Q: The target is an amino acid racemase from Rhodobacterales: MNTPRPIGILGGMGPEATVLMMQRIISCTPAARDQDHIQLLVDSNPQVPSRIDHLIRRTGPDPAPVLAGMAQQLETMGARALVMPCNTAHFYAPAITAACGIPLISMIEVVPDAIKASGLPVRKVGILASPAVRMTGIYDAPARSRGLAPLYCADEDEVLDLIQTIKAEGVTDASRQRLALLAAGLQAEGAECLVTACTEFSLLFDGLEADIPAFDALNETCRAVVDFAMQDLRTG

The starting binder is a nanobody: EVQLVESGGGLVQPGRSLTLSCAASGFTFSIYYTGWYRQAPGKQRELVAAIRGGRTYYADSVKGRFTISRDNAKNSIYLQMNSLRPEDTALYYCAAFFYKESRAYWGQGTQVTVSS

Structure prediction before any mutation:
Amino acid sequence: MNTPRPIGILGGMGPEATVLMMQRIISCTPAARDQDHIQLLVDSNPQVPSRIDHLIRRTGPDPAPVLAGMAQQLETMGARALVMPCNTAHFYAPAITAACGIPLISMIEVVPDAIKASGLPVRKVGILASPAVRMTGIYDAPARSRGLAPLYCADEDEVLDLIQTIKAEGVTDASRQRLALLAAGLQAEGAECLVTACTEFSLLFDGLEADIPAFDALNETCRAVVDFAMQDLRTG
Amino acid sequence: EVQLVESGGGLVQPGRSLTLSCAASGFTFSIYYTGWYRQAPGKQRELVAAIRGGRTYYADSVKGRFTISRDNAKNSIYLQMNSLRPEDTALYYCAAFFYKESRAYWGQGTQVTVSS
Repeated sequence: MNTPRPIGILGGMGPEATVLMMQRIISCTPAARDQDHIQLLVDSNPQVPSRIDHLIRRTGPDPAPVLAGMAQQLETMGARALVMPCNTAHFYAPAITAACGIPLISMIEVVPDAIKASGLPVRKVGILASPAVRMTGIYDAPARSRGLAPLYCADEDEVLDLIQTIKAEGVTDASRQRLALLAAGLQAEGAECLVTACTEFSLLFDGLEADIPAFDALNETCRAVVDFAMQDLRTG
Repeated sequence: EVQLVESGGGLVQPGRSLTLSCAASGFTFSIYYTGWYRQAPGKQRELVAAIRGGRTYYADSVKGRFTISRDNAKNSIYLQMNSLRPEDTALYYCAAFFYKESRAYWGQGTQVTVSS
């Protein structure tokens, strides 16, 4: 069999981020014809209980059983690995990996790995993401185990307002300038590289004006998906 | 193949100046994050100065003393180091970061030694 391994997407968190991940996987895939592309098995389920309600507000149903069930269904459909276009959902990664026998290509592991693999001598990593990422701490242990120290934006109100503005108005020159100011703030606090770690900021990544190297969590994750899916086809 | 070759290091007295050069082949400096790093004995490699597009960055320890510049015709970047201090003693590396690959490429380094 000379085809890429199928990938399961635990999606719907939100639905727009799921579509964006699919687009980025396609863009990352070296393909001359349709058959070179990766089979994507997608469960775009916006009914997954709110991660913020459960983790931050400590209300509402536990998302873990729903995510575990989605993982089992995608494995049954033939997925060889799973991926989630949602940073906060990675808090539930243990429940997902326990529920099935295929790996989770974890955004919170892939990004620190990419930084280490880059060859840059960096320790302090500025994370441009919603405040939920700082509050849940999902990057803290994966980063520290690789000798990295996450830094988060001090002005969390500006981060949230910018995310909402991008959702409502799309990408503009004003939103690019606002993100660049947040990036400069992280640099002033000692960040040696940057990570854009939410869908809205991933839209701005190619035009990000920053004085230090930058990584995009979605792009790095999609690259890891393509690497996994193509692993048996690479012979050198 | 991407190659970066540093030159211009040497032994100088405190308060003197040096200019480091880095010539690149296999890519064009003007569109990538490029810069100078240094590593003193027993210390971690640290960013000194960087340039991307028209924007420059300087570490606090060198602001006002060091200037990074780029010559597109020679595909080279430079580090003008003025008012050198013993603390500037280090192996200086040129680097380019390719964000599409998420990879840094390095030169072999040029030694700068500041002592009386």

Where do they meet?

A: The nanobody covers target residues S118 to P121, a loop carrying the acidic E209 and D211, the hydrophobic P213 and F215, and the helical Q187, E220 and R223. Numbering is sequential along each chain, with no antibody scheme; here, numbers up to 106 are the binder's and higher ones the target's. All structures and effects on binding are computed, so they are plausible estimates and not measurements.

Q: Is R55K with S102D predicted to strengthen or weaken binding?

A: It is predicted to weaken it greatly, so the start remains the running best. R55 in CDR2 forms salt bridges with target E209 and D211, while S102 in CDR3 rests against F215 and hydrogen-bonds to E220 and R223. The edited design cannot be placed reliably. Aspartate may be repelled by E220, but this design cannot separate the two edits.

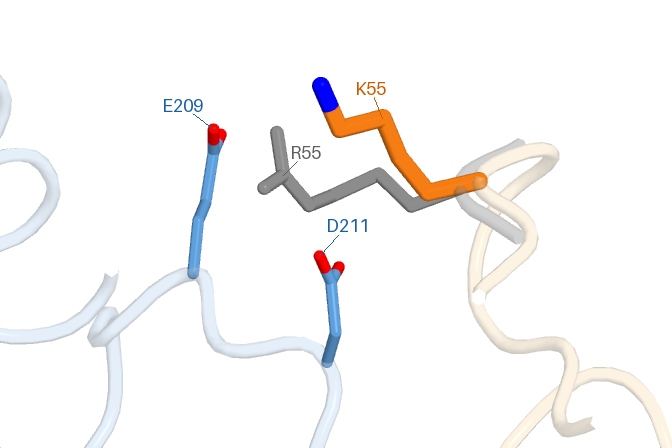
R55K laid onto the earlier pose, with the old side chain gray, the new one orange, and target E209 and D211 blue. Throughout, dashed lines are the polar contacts of just the one model drawn; only those that persist from model to model count as bonds in the text.

Q: Is Y57R worth pursuing for binding?

A: Yes, it is predicted to bind better and becomes the running best. The CDR2 tyrosine lies against target Q187, whereas arginine only grazes Q187, D211 and I212. Its charge may suit this acidic loop. Elsewhere, binder Y99 gains a hydrogen bond to the I212 backbone, S102 loses its bond to R223, and W106 trades its bond to G119 for packing.

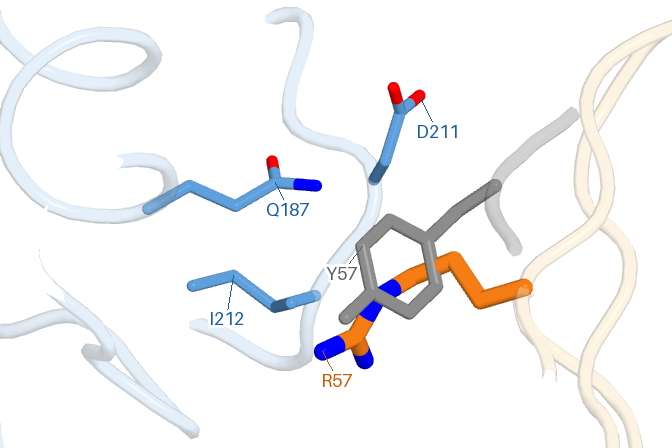
Y57R beside target Q187, D211 and I212.

Q: Does K100D hurt or help binding?

A: It hurts predicted binding badly and is dropped. K100 in CDR3 hydrogen-bonds to target R223 through its backbone, and with aspartate no dependable complex emerges. Aspartate could make the same bond, so that contact does not explain the loss. Reversing the charge near a largely acidic site is a possible cause.

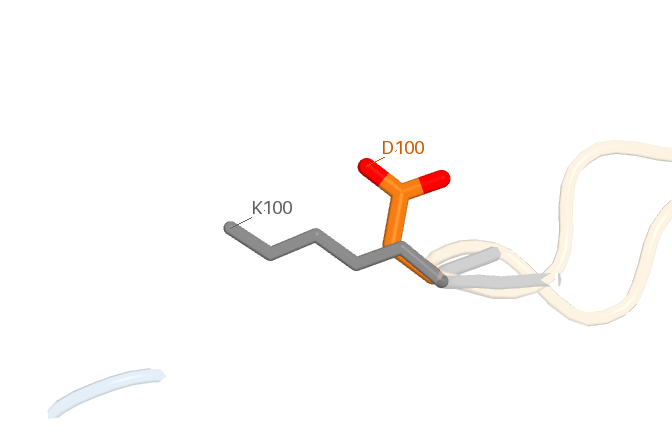
K100D, with no target residue close enough to be drawn.

Q: How does R55K alone alter recognition of the target?

A: Predicted recognition improves, and the edit is carried forward. Both side chains form a salt bridge with target D211, and binder A104 gains packing against S118, but the contacts offer little explanation. The result casts suspicion on S102D in the earlier pair, although the background now differs.

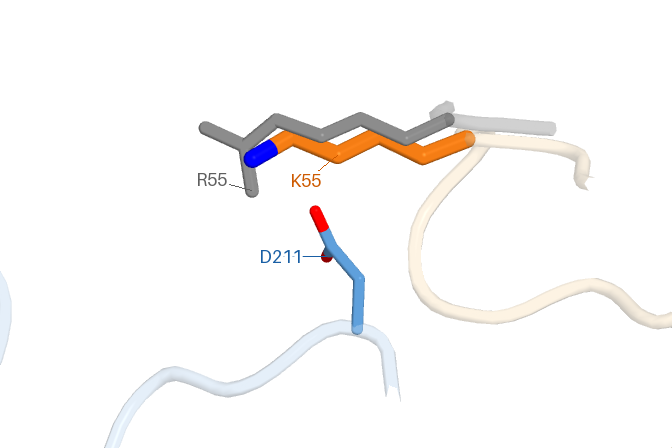
R55K beside target D211.

Q: Does binding get worse or better with S102Y?

A: Much worse, the prediction says, so serine stays. In the running best, S102 sits against target F215 and hydrogen-bonds to the A214 backbone. The tyrosine design has no convincing binding position, which suggests too little room for an aromatic ring.

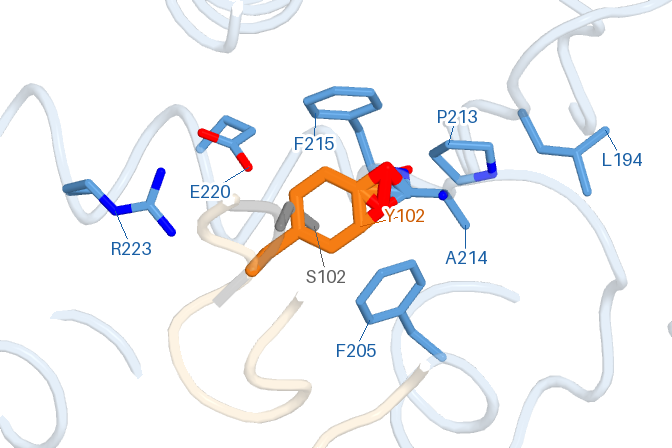
S102Y among target residues including A214, F215, E220 and R223.

Q: True or false: Y99K binds less tightly than the running best.

A: False; it is predicted to bind more tightly and is kept. The CDR3 tyrosine lies against target P213 and A214 and hydrogen-bonds to the backbone of A210 and I212. Lysine instead lies along F205 and bonds to the backbone of F205, D206 and L208, whose carbonyl oxygens plausibly suit its amino group. Binder K100 and S102 also regain bonds to R223 as E101 loses one, and A104 exchanges packing against S118 for a backbone bond.

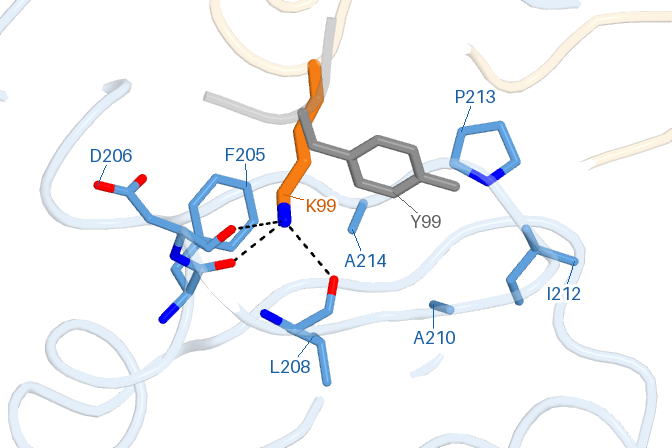
Y99K with target residues including F205, D206, L208, A210 and I212.

Q: Is going back with K55R predicted to strengthen or weaken binding?

A: Neither; predicted binding stays about the same, and the running best keeps lysine. Each residue presses against target D211 and forms a salt bridge with it, so either positive side chain seems adequate in this background.

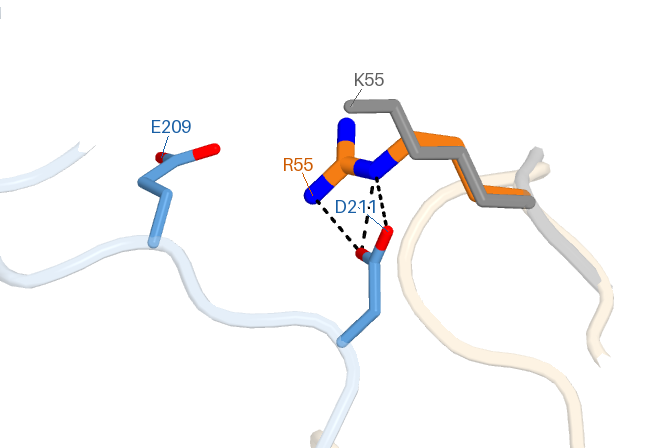
K55R beside target E209 and D211.

Q: Is F97N worth pursuing?

A: No, it is expected to bind far worse and is set aside. F97 in CDR3 nestles against target L120, P213 and F215, linking two stretches of the site. With asparagine, the binder's placement becomes uncertain. A small polar amide probably cannot replace the ring on this hydrophobic patch.

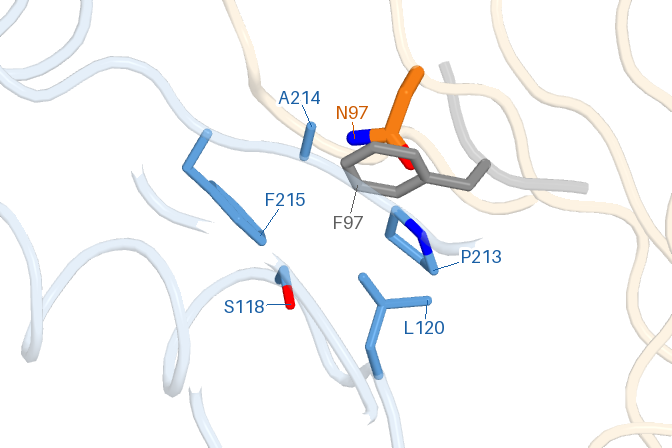
F97N among target S118, L120, P213, A214 and F215.

Q: Do K99I, K100I and S102P together hurt or help?

A: They hurt severely in the prediction, and none is kept. Beforehand, K99 bonds to the target backbone around F205, K100 to R223, and S102 to E220 and R223; afterwards there is no trustworthy arrangement to inspect. Isoleucine's side chain cannot hydrogen-bond, proline constrains the loop, and two positive charges disappear. Any of these could contribute.

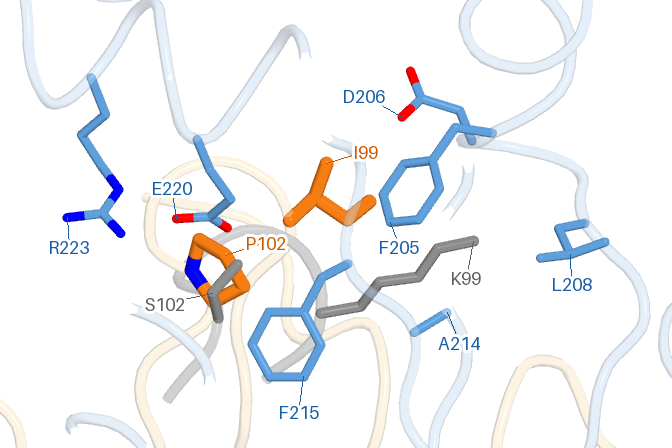
S102P and K99I with target residues including F205, L208, F215, E220 and R223.

Q: How does Y32H with K55R alter recognition?

A: Modelled recognition improves, and both edits enter the running best. Position 32 in CDR1 has no consistent target contact as tyrosine or histidine, and position 55 keeps its packing and salt bridge with target D211. Since K55R alone changes little on the same background, Y32H probably matters, alone or in combination. The contacts do not show why.

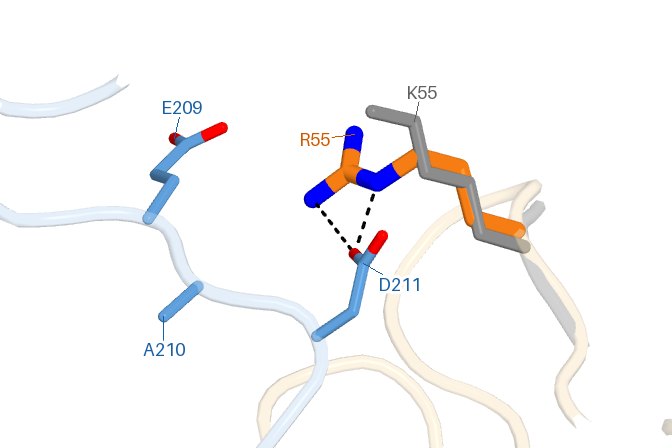
K55R beside target E209, A210 and D211.

Q: Does binding get worse or better with I31D, Y33L and K99Q?

A: Better, according to the prediction, and all three are carried forward. In CDR1, position 31 makes no lasting contact either way, and L33 covers target D211, I212 and P213 as tyrosine does. Q99 still lies along F205 and bonds to the backbone of F205 and L208, though no longer D206. Binder R52 gains packing against E209 and a bond to the A210 backbone, while R57 loses its packing against I212. No single edit can take the credit.

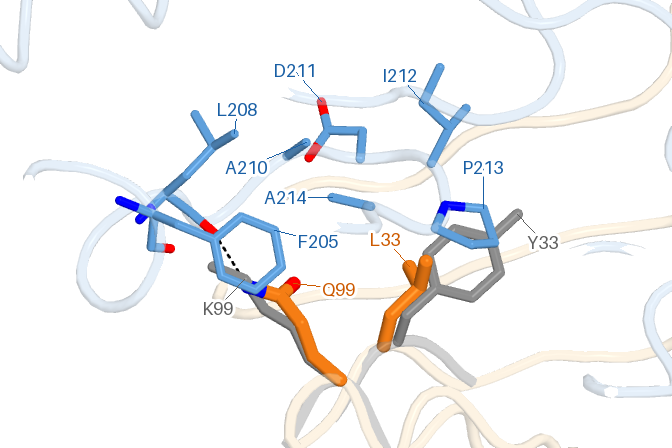
K99Q and Y33L with target residues including F205, L208, D211, I212 and P213.

Q: True or false: E101K binds less tightly than the running best.

A: False; computed binding is roughly equal, and glutamate stays. Either residue at this CDR3 position only brushes target R223, which may be why reversing the charge matters so little. Extra positive charge evidently does not help everywhere.

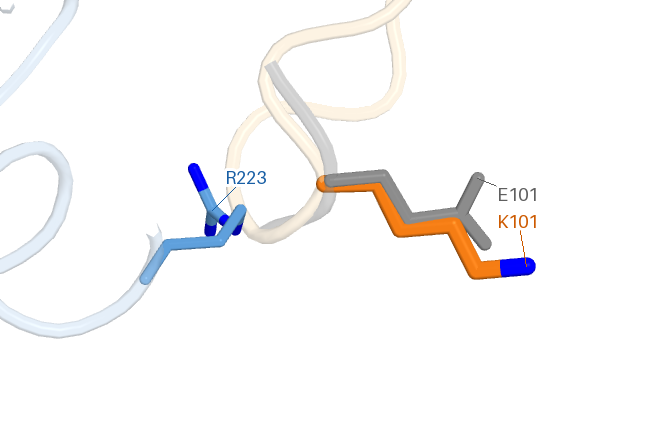
E101K near target R223.

Q: Are Q99D, K100D and A104S together predicted to strengthen or weaken binding?

A: They are predicted to weaken it, so the running best stands. D99 loses glutamine's contacts with target F205 and L208, plausibly because aspartate is shorter and cannot donate those hydrogen bonds. D100 retains the backbone bond to R223. S104 in CDR3 keeps alanine's contacts with S118 and L120 and adds a bond to the S118 backbone, while binder W106 loses its hold on G119. Each edit's share is unresolved, though K100D is also unfavorable alone in an earlier design.

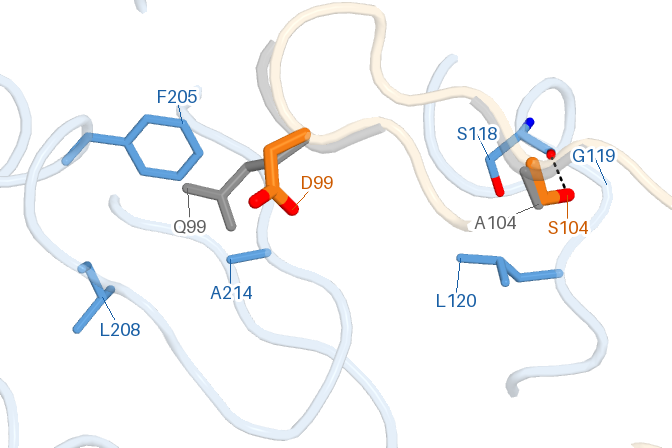
A104S and Q99D with target residues including S118, G119, L120, F205 and L208.

Q: Is S102T worth pursuing?

A: No, predicted binding is worse, and serine is retained. Threonine preserves the contact with target F215 and the bonds to E220 and R223, and adds packing against E220. However, binder W106 no longer rests against G119. Even an extra methyl group may shift the loop at this seemingly tight spot.

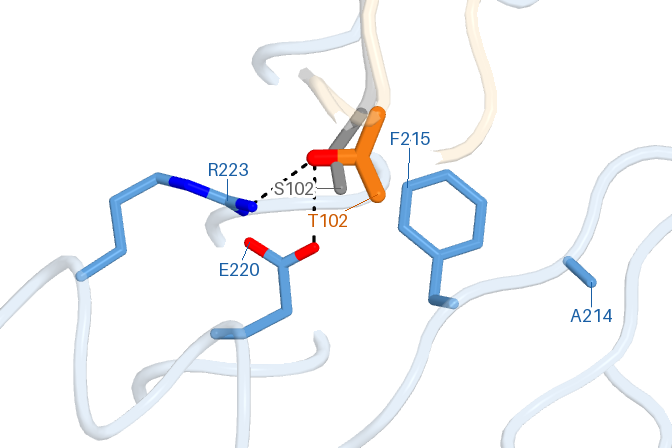
S102T among target A214, F215, E220 and R223.

Q: Does E101D hurt or help?

A: Neither; expected binding is about the same, and the edit is not adopted. Aspartate, like glutamate, makes only glancing contact with target R223. This fits a peripheral side chain whose length and charge count for little.

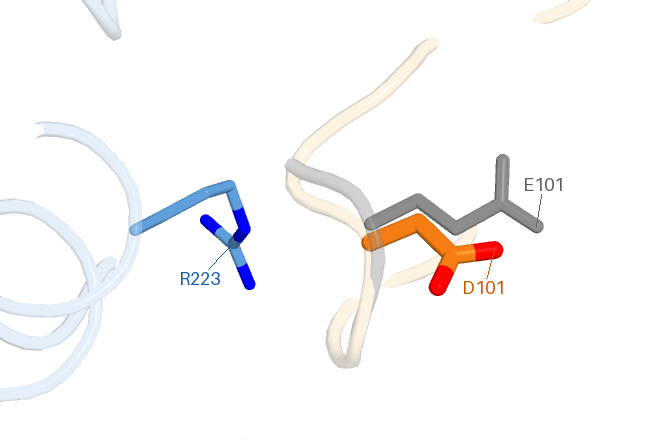
E101D near target R223.

Q: How does R52N with Q99Y alter recognition?

A: Predicted recognition worsens sharply, and both are dropped. In CDR2, N52 keeps the bond to the target A210 backbone but loses arginine's packing against E209, and R55 loses its bond to the E209 backbone. Y99 leaves F205 and L208 to lie against P213 and A214 and bond to the I212 backbone. The lost positive charge, the relocated side chain or both could be responsible.

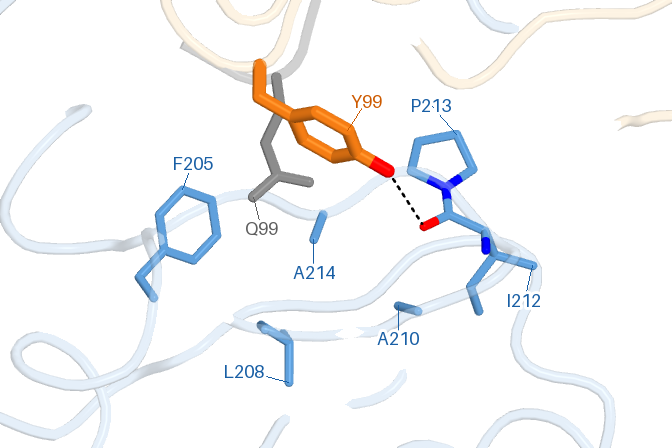
Q99Y with target residues including F205, L208, I212, P213 and A214.

Q: Does binding get worse or better with R103F?

A: Most likely neither, going by the prediction, so arginine stays. This CDR3 arginine skims target S118, and phenylalanine settles against it more fully. A ring against a small polar residue presumably offers little hydrophobic benefit.

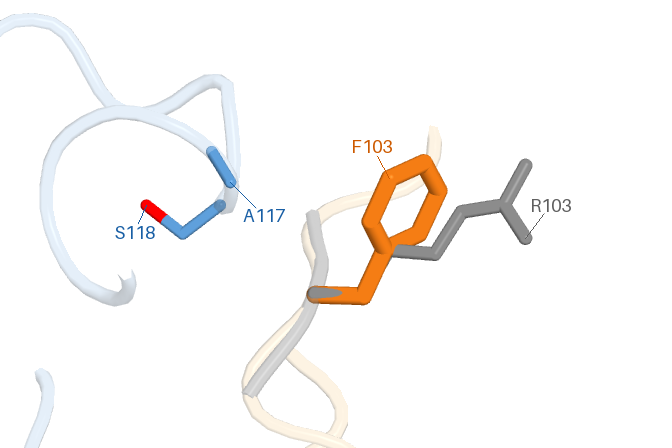
R103F beside target A117 and S118.

Q: Which design ranks best overall?

A: The one carrying I31D, Y32H, Y33L, Y57R and Y99Q relative to the start, with position 55 back at arginine: EVQLVESGGGLVQPGRSLTLSCAASGFTFSDHLTGWYRQAPGKQRELVAAIRGGRTRYADSVKGRFTISRDNAKNSIYLQMNSLRPEDTALYYCAAFFQKESRAYWGQGTQVTVSS

It is predicted to bind far better than the start, and its interface is modelled with confidence.

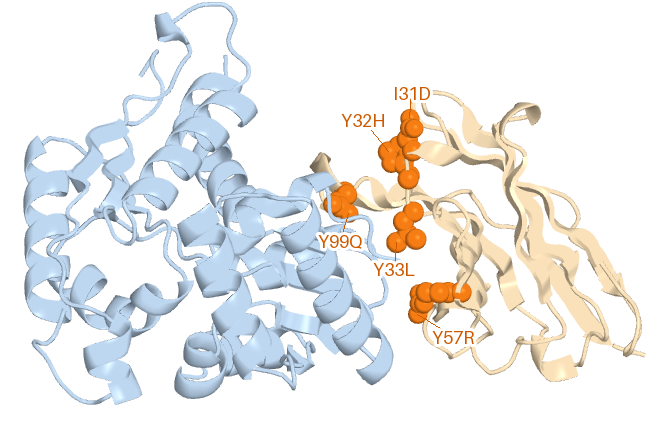
The whole final complex, with the target pale blue, the binder pale orange and the side chains that differ from the start as orange spheres.

Q: What does this target want from a binder?

A: The predictions favor a hydrophobic center, with binder F97 against target L120, P213 and F215, and a small serine at 102 bonding to E220 and R223. At 99 they favor a long, flexible hydrogen-bond donor, glutamine or lysine, that reaches the backbone of F205 and L208. Positive CDR2 residues appear to suit the acidic loop around E209 and D211: arginine at 52 and 57, and arginine or lysine at 55.

Around these, binder L33 covers target D211 to P213, A104 pairs its backbone with S118, and the framework residues Y37, R45 and W106 surround P121, although no edit tests that trio. Positions 101 and 103 tolerate the replacements tried. The predictions argue against a small polar residue at 97, aspartate at 100 and anything bulkier than serine at 102, and, less directly, against side chains at 99 that give up the backbone bonds around F205.